# Reading an antibody interface on an iron ABC transporter substrate-binding protein

Target, iron ABC transporter substrate-binding protein from *Calothrix*: MGNINFVKENKEVIAANGGNLRLLAMQNGIDIYKVWGKMMNCGGYGQCGTCIVEVTEGIENLSPRTDAENKILKKKPDNYRLACQTLVHGAVSVITKP

Starting antibody, VH and VL, each numbered sequentially: VH: EVQLVESGGGLVQPGGSLRLSCAASGFTSIKDMDSWVRQAPGKGLEWVASIVLYDLDTDYADSVKGRFTISADTSKNTAYLQMNSLRAEDTAVYYCARVQTGVKGLSLWGQGTLVTVSS VL: DIQMTQSPSSLSASVGDRVTITCRASQDIYSLLAWYQQKPGKAPKLLIYSASTLHSGVPSRFSGSGSGTDFTLTISSLQPEDFATYYCQQTQGDSVTFGQGTKVEIK

This is the structural model for those sequences.
């Protein structure tokens, strides 16, 4: 159990262990998609770059990057994640739409 | 069949204002996104603004931020583009276009309305 | 902003020819690319979205390929009604942008 701090939104969300970051954001009214991303996203299958977030604290409390993430984020720093591929196991701070 | 019809174009002086309308006929989905795309004479396509109908979230091209406002009245099946502080470079045919749910592109287009900004 | 560069700017081809138009993005856009056809005096028409998905009602001679930064629209056997300008569009960035267009003329 841990808090997800959505830095831009100034909002903390309590996550059960292993909660999916994309689903938790959507369920708590956190807007992770830009306007076109709302129409163009892949539905959370890790096949697009519309759900990218930047992790500023607590990266060790997240599931490892998936193969899908490594493919999509190959030119991004290690603290960039696809929200749809990220499970939360402890306290973390993220920036949406980085 | 859904059709989009633009209206409100015309001749206006620099610094003036116009309001464009995009009326949709037929059944539409609140899950769609309306957009304005413009084309200056002899030039290519330029995205202007978009509005997601279910939450009314908006986004704008940098060239129009602060001057143009997109809005929608879903009860009237109509989107609007309020254009203020118009400049000569805003002269274009303005298309209303829609991203329909399930299609990841601008699948519906109106006929366009001409906006001319000239002294 | 993500810039989209199309090649060539124009081409002339004969009926039956295979025509290839390319689009290059300045940054990775994954598969977030659409292709449009515009005939003179008409609104654009969606051909392909998600890089390779053919929109309903579009003839099968049109196809799209590519991912990342390099994308291709192919017309396998050019028809007289394919005289038009073709635009690619990326939808990954903060601003949605179109390529400058490719004019296809029939000899």
């Amino acid at each position: 159990m841990g808090n997800i701090n959505f830095v831009k939104e100034n909002k903390e969300v309590i996550a059960a262990n292993g909660g999916n970051l994309r689903l938790l954001a959507m369920q708590n009214g956190i807007d992770i998609y830009k306007v076109w991303g709302k129409m163009m996203n892949c539905g959370g299958y890790g096949q697009c770059g519309t759900c990218i977030v930047e992790v500023t604290e607590g990266i060790e409390n997240l599931s490892p990057r998936t193969d899908a993430e490594n493919k999509i984020l190959k030119k991004k720093p290690d603290n960039y994640r696809l929200a749809c591929q990220t499970l939360v196991h402890g306290a973390v701070s993220v920036i949406t739409k980085p | 069949e859904v059709q989009l019809v633009e209206s409100g174009g015309g001749l206006v002086q620099p610094g003036g204002s116009l309001r464009l309308s995009c009326a949709a006929s037929g059944f539409t989905s609140i899950k769609d996104m309306d957009s304005w795309v413009r084309q200056a004479p002899g030039k290519g396509l330029e995205w202007v603004a978009s509005i997601v109908l279910y939450d009314l979230d908006t986004d704008y091209a940098d060239s129009v931020k602060g001057r143009f406002t997109i809005s929608a009245d879903t009860s009237k099946n109509t989107a609007y583009l309020q254009m203020n502080s118009l400049r000569a470079e805003d002269t274009a045919v303005y298309y209303c276009a829609r991203v329909q749910t399930g299609v990841k592109g601008l699948s519906l287009w109106g006929q366009g309305t001409l906006v001319t900004v000239s002294s | 902003d993500i810039q989209m560069t199309q090649s060539p700017s124009s081409l002339s081809a004969s009926v039956g020819d295979r025509v290839t138009i390319t689009c290059r993005a300045s940054q990775d856009i994954y598969s977030l690319l659409a292709w449009y056809q515009q005939k003179p005096g008409k609104a654009p028409k969606l051909l392909i979205y998600s890089a390779s998905t053919l929109h309903s009602g579009v003839p099968s001679r049109f196809s799209g390929s590519g991912s990342g930064t390099d994308f291709t629209l192919t017309i396998s056997s050019l028809q007289p009604e394919d005289f038009a300008t073709y635009y690619c569009q990326q939808t990954q960035g903060d601003s949605v942008t179109f390529g400058q267009g490719t004019k296809v003329e029939i000899k």

Every structure and outcome here is computed by a model, and none has been tested in an experiment.

## 1. VL Leu32 to Asn, Gln92 to Phe, Gly93 to Asn

In VL, Leu32 (CDR-L1) grazes target Met40 and Thr50. In CDR-L3, the Gln92 side chain hydrogen-bonds to the backbone of target Gly49, and Gly93 has no steady contact. Is this triple swap an upgrade?

Result: Yes, a predicted upgrade, and all three swaps join the baseline. Phe92 now covers target Gln47, Cys48, Gly49 and Ile72, Asn32 hydrogen-bonds to the backbone of Gln47, and Asn93 touches Gly49. The broad aromatic ring probably suits this mostly uncharged patch, though the swaps are not separated.

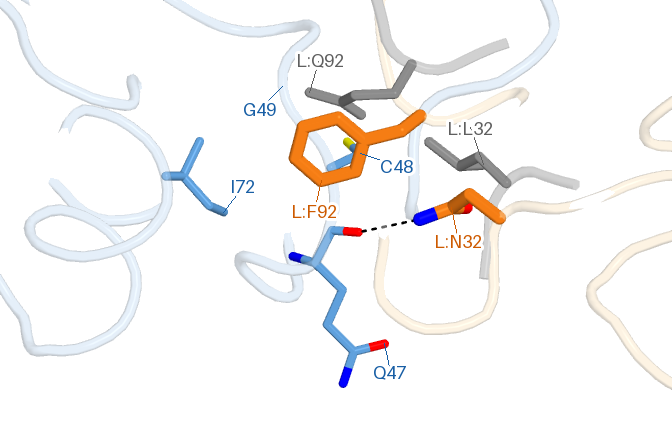
VL Gln92 to Phe and Leu32 to Asn near target Gln47, Cys48, Gly49 and Ile72, with the old side chains gray, the new ones orange, the target blue, and the old binder laid onto the new pose. Dashes in these pictures mark polar contacts in a single prediction; the text goes by what most predictions agree on, which may be fewer bonds.

## 2. VH Asp57 to Glu; VL Thr91 to Ser, Phe92 to Glu

VH Asp57 (CDR-H2) forms a salt bridge with target Lys38 and touches Val35, with target Asp31 close by. VL Thr91 rests on target Met40, and VL Phe92 covers the patch just described. Should we expect this mutant to boost binding?

Result: No, expect a steep decline; the baseline stays. Glu57 keeps the Lys38 salt bridge and adds one with target Lys97, and Ser91 touches Trp36 and Met40. Glu92 keeps only a hydrogen bond to the backbone of Gly49. Trading an aromatic ring for a charge there is a likely cause, but not an isolated one.

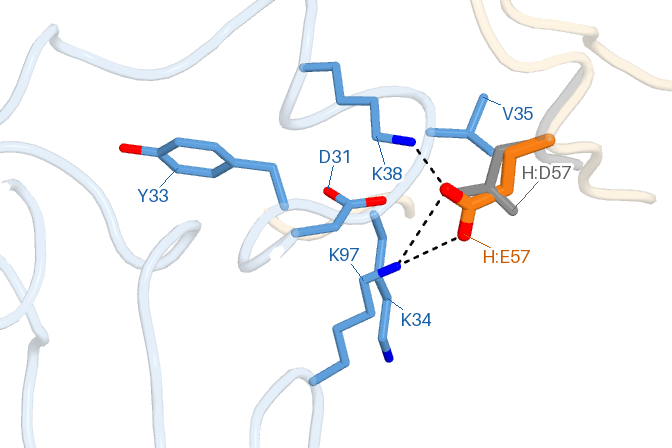
VH Asp57 to Glu, with target Asp31, Tyr33, Lys34, Val35, Lys38 and Lys97.

## 3. VL Asn93 to Tyr

VL Asn93 sits in CDR-L3 against target Gly49. Say whether a swap to Tyr raises binding.

Result: It doesn't; predicted binding falls, and the baseline stays. Tyr93 still touches Gly49 and even gains a hydrogen bond to the backbone of target Ile72, so the contacts do not explain the loss. The bulk of the new side chain may carry a cost that they don't show.

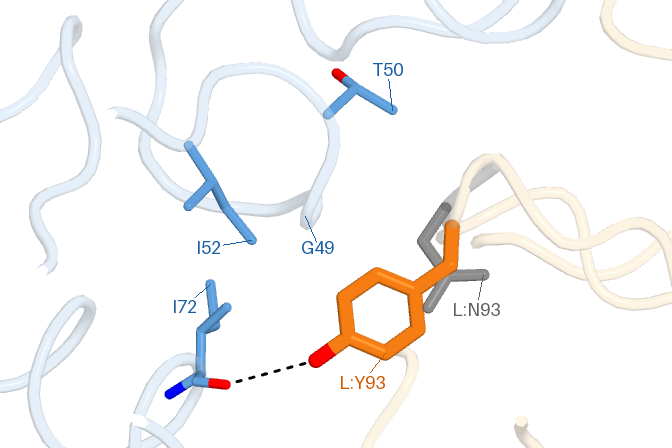
VL Asn93 to Tyr, with target Gly49, Thr50, Ile52 and Ile72.

## 4. VH Tyr54 to Leu; VL Phe92 to Tyr

VH Tyr54 (CDR-H2) only grazes target Lys38. VL Phe92 covers target Gln47, Cys48, Gly49 and Ile72, and its backbone pairs with that of Gly49. Please excuse the basic question, but what does this double swap do to affinity for the target?

Result: It is predicted to reduce it, so the baseline stays. Leu54 has no steady contact. Tyr92 keeps the backbone pairing but touches only Cys48 and Gly49. Its added hydroxyl may sit less comfortably beside greasy Ile72, though either swap could be responsible.

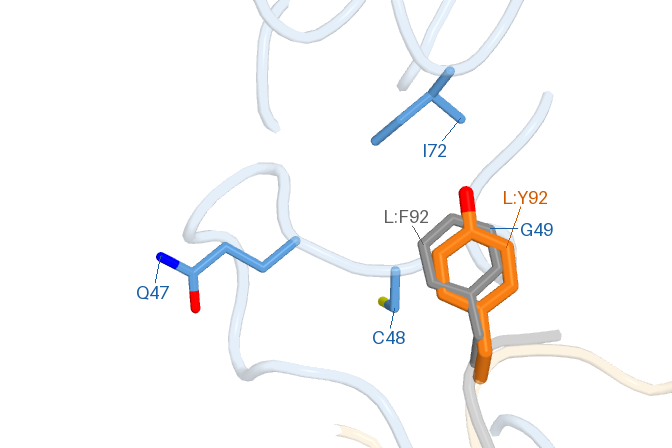
VL Phe92 to Tyr, with target Gln47, Cys48, Gly49 and Ile72.

## 5. VL Asn93 to Asp

VL Asn93 again, resting on target Gly49, now exchanged for a side chain of nearly the same size that carries a negative charge. How is the thermodynamic favourability of binding affected?

Result: It is predicted to be essentially unaffected, and the baseline stays. Asp93 keeps the Gly49 contact, while VL Thr91 also reaches target Trp36. The similar size of the two side chains probably matters more here than the added charge.

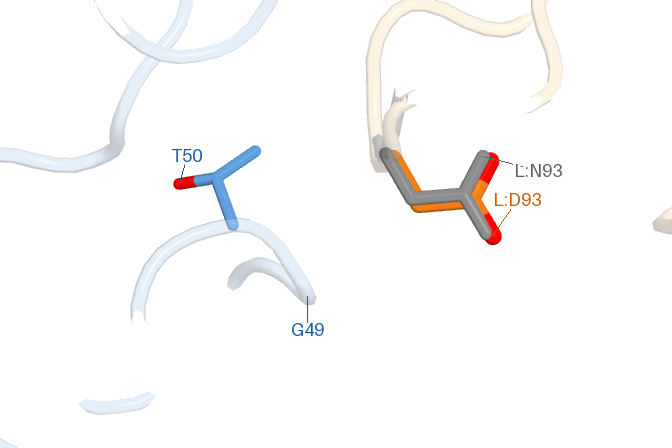
VL Asn93 to Asp, with target Gly49 and Thr50.

## 6. VH Lys104 to Ile; VL Phe92 to Asn

VH Lys104 (CDR-H3) rests on target Met40 and hydrogen-bonds to the backbone of Met40 and Asn41. VL Phe92 is as before. True or false: the double mutant binds the target less tightly than the baseline does.

Result: True; it is predicted to bind far less tightly, and the baseline stays. Ile104 touches Met40 but cannot make the side-chain hydrogen bonds. Asn92 keeps its backbone pairing with Gly49 but otherwise reaches only Cys48. VL Asp28 also loses its salt bridge with target Lys71. Lost polar and aromatic contacts both plausibly contribute, in unknown shares.

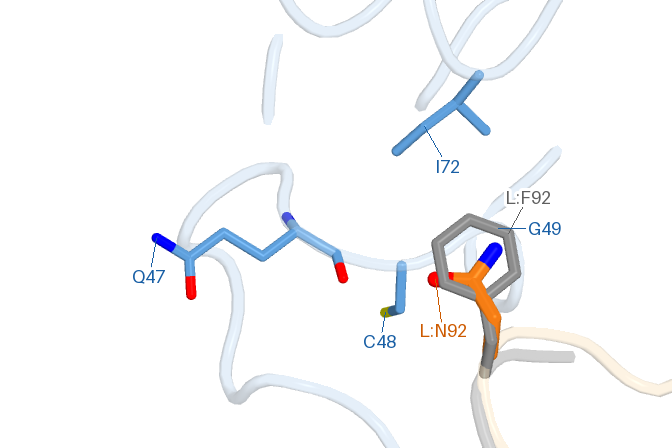
VL Phe92 to Asn, with target Gln47, Cys48, Gly49 and Ile72.

## 7. VH Asp59 to Glu

VH Asp59 (CDR-H2) lies against target Val35. Is the longer acid an upgrade?

Result: No, more of a sidegrade by prediction, and the baseline stays. Glu59 touches target Lys34 and Val35 and hydrogen-bonds to the backbone of Val35 and Trp36. Those extra contacts bring no predicted gain, perhaps because holding a longer, more flexible side chain in place offsets them.

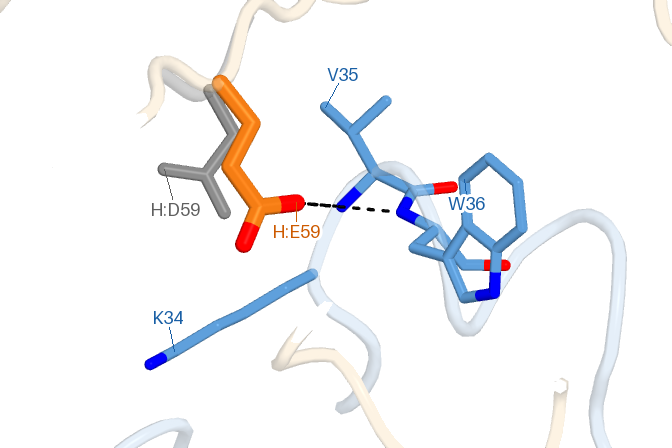
VH Asp59 to Glu, with target Lys34, Val35 and Trp36.

## 8. VL Asp28 to Gln

VL Asp28 (CDR-L1) forms a salt bridge with target Lys71. Should we expect its replacement by neutral Gln to boost binding?

Result: No, expect little change; the baseline stays. Gln28 has no steady contact, so the salt bridge is gone at almost no predicted cost. It probably contributes little on balance.

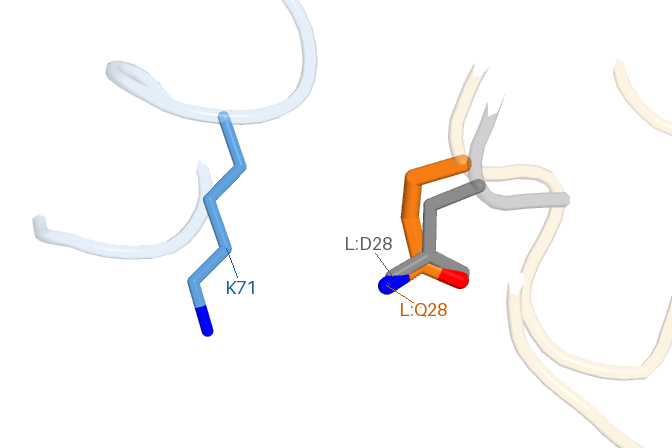
VL Asp28 to Gln, with target Lys71.

## 9. VH Asp57 to Trp, Lys104 to Ala

VH Asp57 bridges to target Lys38 and touches Val35. VH Lys104 holds Met40 and the backbone of Met40 and Asn41. Say whether this double swap raises binding.

Result: It doesn't; it is predicted to lower it severely, and the baseline stays. The model cannot place this mutant reliably, so no new contacts can be read. Both swaps remove a charged side chain that had a polar partner, which is a reasonable suspicion for the loss, but the two are not separated.

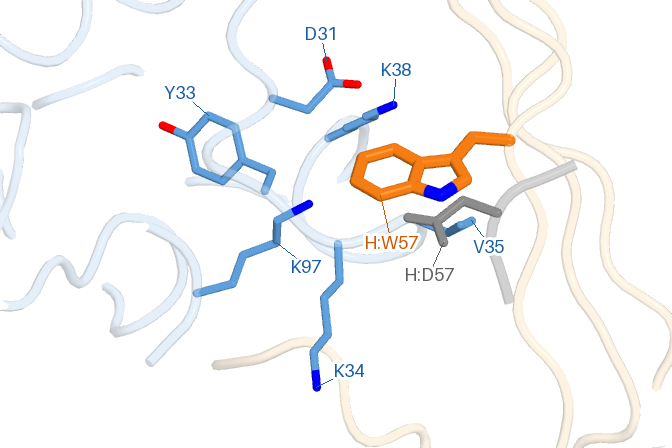
VH Asp57 to Trp, with target Asp31, Tyr33, Lys34, Val35, Lys38 and Lys97.

## 10. VH Ser50 to Lys

VH Ser50 (CDR-H2) is a small side chain that brushes target Val35 and Trp36. Please excuse the basic question, but what does a swap to Lys do to affinity for the target?

Result: It is predicted to reduce it greatly, so the baseline stays. Lys50 presses on Val35 and Trp36, and VL Thr91 and Asp94 gain hydrogen bonds to Trp36, while Thr91 leaves Met40. More contacts, then, but a worse prediction: a long, charged side chain is probably costly in this tight, greasy spot.

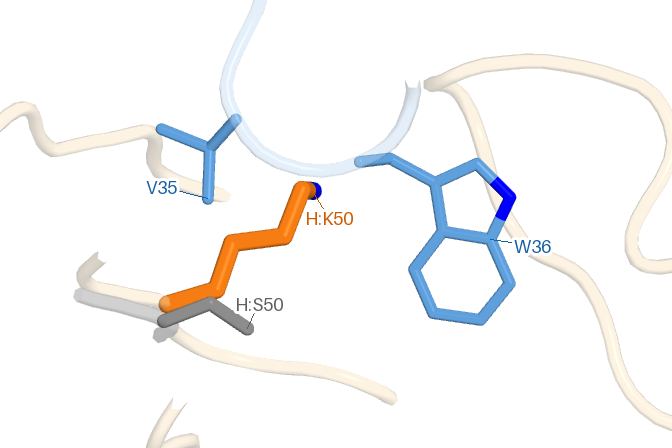
VH Ser50 to Lys, with target Val35 and Trp36.

## 11. VH Met33 to Tyr; VL Asp28 to Gln

VH Met33 (CDR-H1) nestles against target Val35, Trp36 and Met39. VL Asp28 bridges to Lys71. How is the thermodynamic favourability of binding affected by this pair?

Result: It is predicted to go down, and the baseline stays. Tyr33 touches Lys38 and Met39 and hydrogen-bonds to the backbone of Lys38, but leaves Val35 and Trp36. Gln28 again makes no steady contact. Since that swap alone changes little, suspicion falls on Tyr33, whose rigid ring may fit less well than flexible Met.

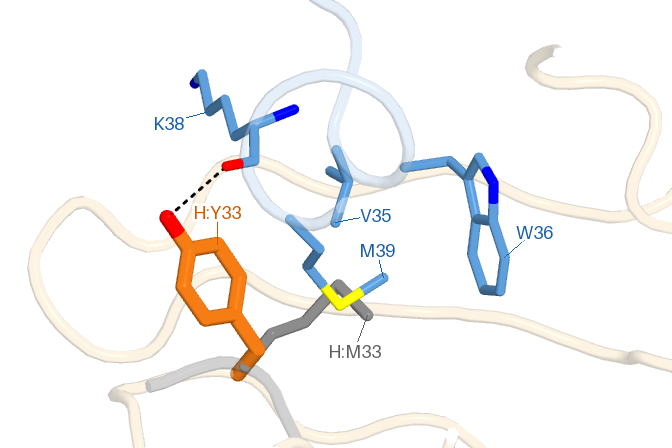
VH Met33 to Tyr, with target Val35, Trp36, Lys38 and Met39.

## 12. VH Lys31 to Arg, Asp55 to Glu; VL Asn32 to Ser

VH Lys31 (CDR-H1) grazes target Met39. VH Asp55 (CDR-H2) bridges to target Lys38, with target Asp31 nearby. VL Asn32 hydrogen-bonds to the backbone of Gln47. True or false: the triple mutant binds the target less tightly than the baseline does.

Result: True, it is predicted to bind less tightly, and the baseline stays. Arg31 and Glu55 largely preserve the old contacts, whereas Ser32 only grazes Gln47. The shorter Ser probably cannot replace Asn's hydrogen bond, but the share of each swap is unknown.

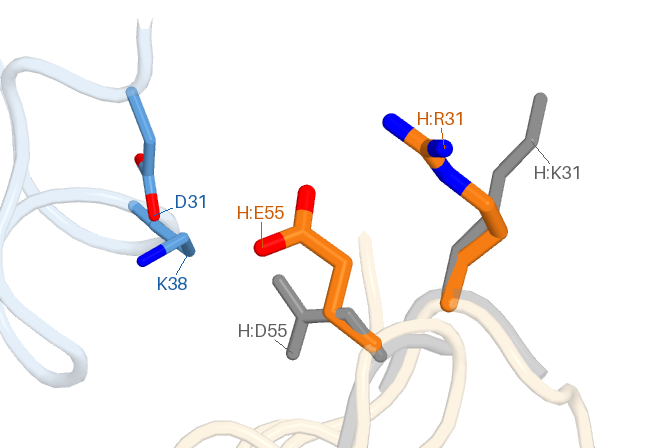
VH Asp55 to Glu and Lys31 to Arg, with target Asp31 and Lys38.

## 13. VH Val52 to Leu

VH Val52 (CDR-H2) touches target Val35 and Lys38. Is Leu, one carbon larger, an upgrade?

Result: No, more of a predicted sidegrade; the baseline stays. Leu52 touches Lys38 and Met39 instead, and VL Thr91 also reaches Trp36. One greasy side chain probably stands in for another here.

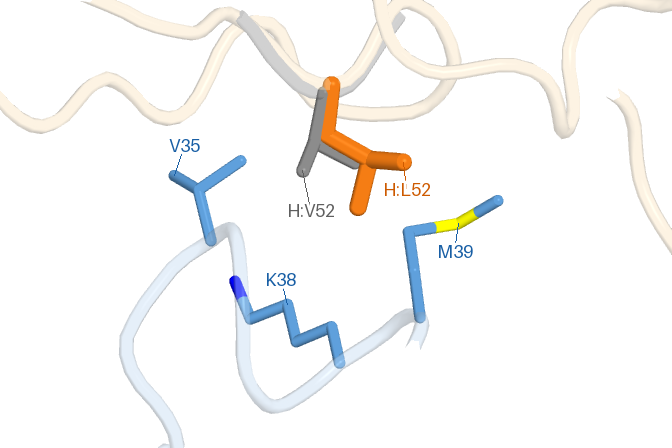
VH Val52 to Leu, with target Val35, Lys38 and Met39.

## 14. VH Val52 to Leu, Gln100 to Glu, Lys104 to Arg

VH Val52 is as above, Gln100 (CDR-H3) has no steady contact, and Lys104 holds Met40 and the backbone of Met40 and Asn41. Should we expect this triple swap to boost binding?

Result: No, expect roughly no change; the baseline stays. Leu52 again shifts to Lys38 and Met39, Glu100 grazes Met39, and Arg104 repeats every contact of Lys104. Arg probably substitutes well because it is also long and positively charged.

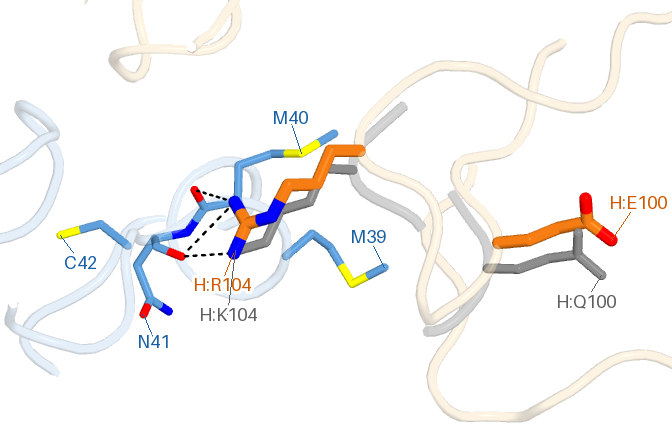
VH Lys104 to Arg and Gln100 to Glu, with target Met39, Met40, Asn41 and Cys42.

## 15. VH Thr101 to Ala; VL Val96 to Pro

VH Thr101 (CDR-H3) grazes target Met39, and VL Val96 (CDR-L3) rests on target Trp36. Say whether this double swap raises binding.

Result: It does, by prediction, and both swaps join the baseline. Ala101 and Pro96 touch just what their predecessors touched, so contacts do not explain the gain. Pro's rigidity may help hold the loop ready, but the swaps are not separated.

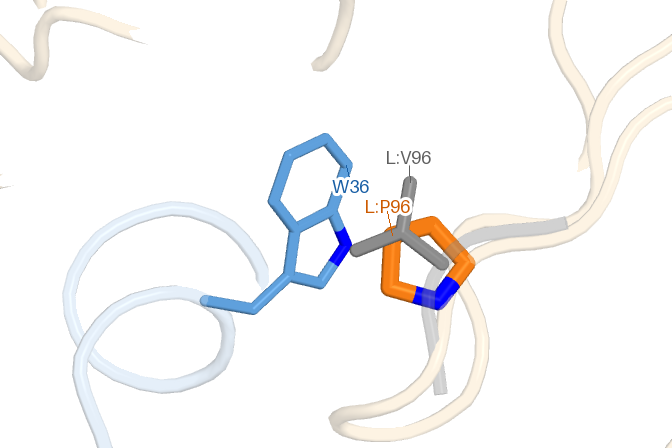
VL Val96 to Pro, with target Trp36.

## 16. VH Ser35 to Glu, Asp59 to Arg

VH Ser35 (CDR-H1) brushes target Trp36, and VH Asp59 touches target Val35. Please excuse the basic question, but what does this double swap do to affinity for the target?

Result: It is predicted to reduce it greatly, so the baseline stays. The model offers no reliable placement, hence no contacts to interpret. Arg59 would bring positive charge towards a region containing target Lys34, a plausible but unisolated problem.

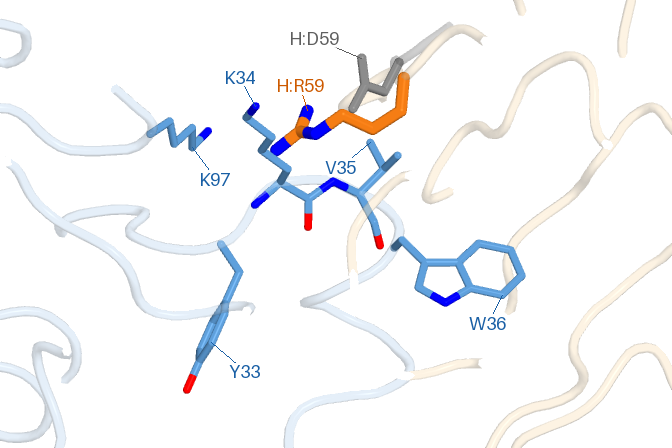
VH Asp59 to Arg, with target Tyr33, Lys34, Val35, Trp36 and Lys97, the mutant laid onto the earlier design's pose.

## 17. VL Thr91 to Leu

VL Thr91 (CDR-L3) rests on target Met40. How is the thermodynamic favourability of binding affected by a swap to Leu?

Result: It is predicted to go up, and Leu91 joins the baseline. Leu91 covers both Trp36 and Met40, and VH Trp47 and Val99 now touch Trp36 too. VL Asn93 loosens from Gly49, and VL Asp94 loses a hydrogen bond to the backbone of Gly37. The larger, greasier side chain probably suits these two target residues better.

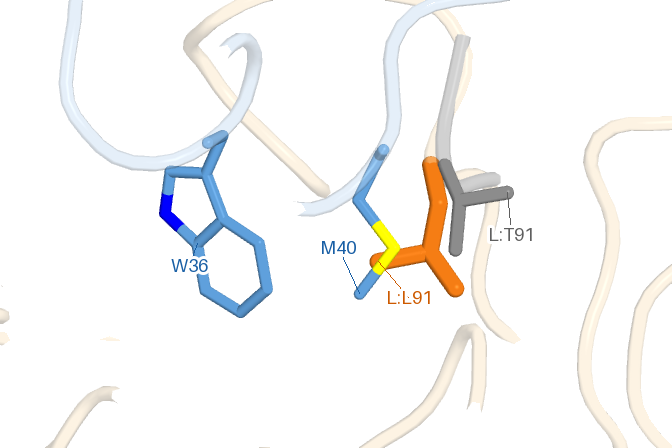
VL Thr91 to Leu, with target Trp36 and Met40.

## 18. VL Asn93 to Gly

VL Asn93 now only grazes target Trp36, Gly49 and Thr50. True or false: the Gly mutant binds the target less tightly than the baseline does.

Result: True; it is predicted to bind far less tightly, and the baseline stays. Gly93 grazes the same three residues, so the contacts do not account for the drop. Gly's extra backbone flexibility may be part of it.

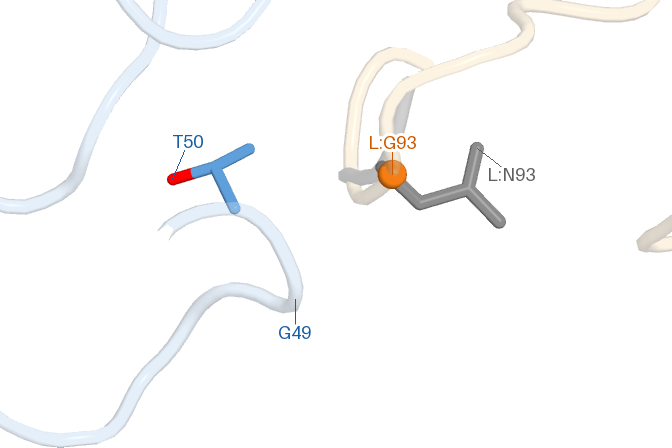
VL Asn93 to Gly, with target Gly49 and Thr50.

## The best design and what the target wants

The best design is the baseline left by mutant 17, predicted to bind far better than the start. It carries VH Thr101 to Ala and, in VL, Leu32 to Asn, Thr91 to Leu, Gln92 to Phe, Gly93 to Asn and Val96 to Pro: VH: EVQLVESGGGLVQPGGSLRLSCAASGFTSIKDMDSWVRQAPGKGLEWVASIVLYDLDTDYADSVKGRFTISADTSKNTAYLQMNSLRAEDTAVYYCARVQAGVKGLSLWGQGTLVTVSS VL: DIQMTQSPSSLSASVGDRVTITCRASQDIYSNLAWYQQKPGKAPKLLIYSASTLHSGVPSRFSGSGSGTDFTLTISSLQPEDFATYYCQQLFNDSPTFGQGTKVEIK

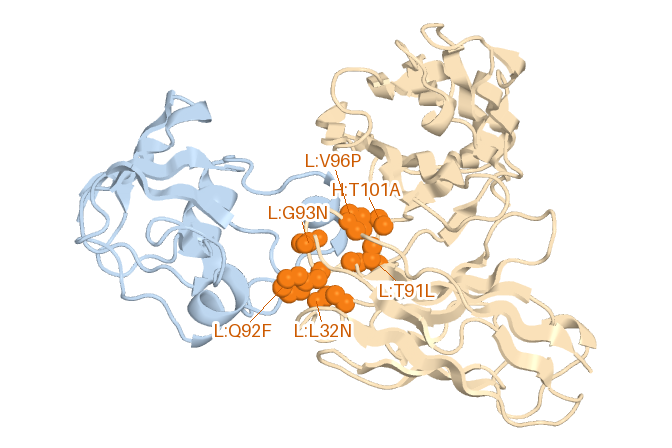
The whole final complex, with the target pale blue, the binder pale orange, and side chains that differ from the start shown as orange spheres.

The predictions favor a greasy centre around target Val35, Trp36, Met39 and Met40. VH Met33 and VL Leu91 serve it well, and VH 52 accepts Val or Leu. VH 50 should stay small: Lys there is predicted to be very costly.

At VL 92, Phe is the best side chain seen, facing Gln47, Cys48, Gly49 and Ile72. Tyr, Asn and Glu all appear in weaker mutants, though always alongside other swaps. At VL 93, Asn or Asp is favored over Tyr or Gly.

Around the centre, charge should match the target's lysines. Acids at VH 55 and 57 face Lys38, and VH 59 accepts Asp or Glu. At VH 104, a long, positive side chain looks useful: Arg is tolerated, while Ile and Ala appear only in much weaker double mutants. Not every salt bridge pays, however, since VL Asp28 can become Gln at little predicted cost.

Above all, extra contacts alone are a poor guide: VH Lys50 and VL Tyr93 both gain some and are still predicted to bind worse.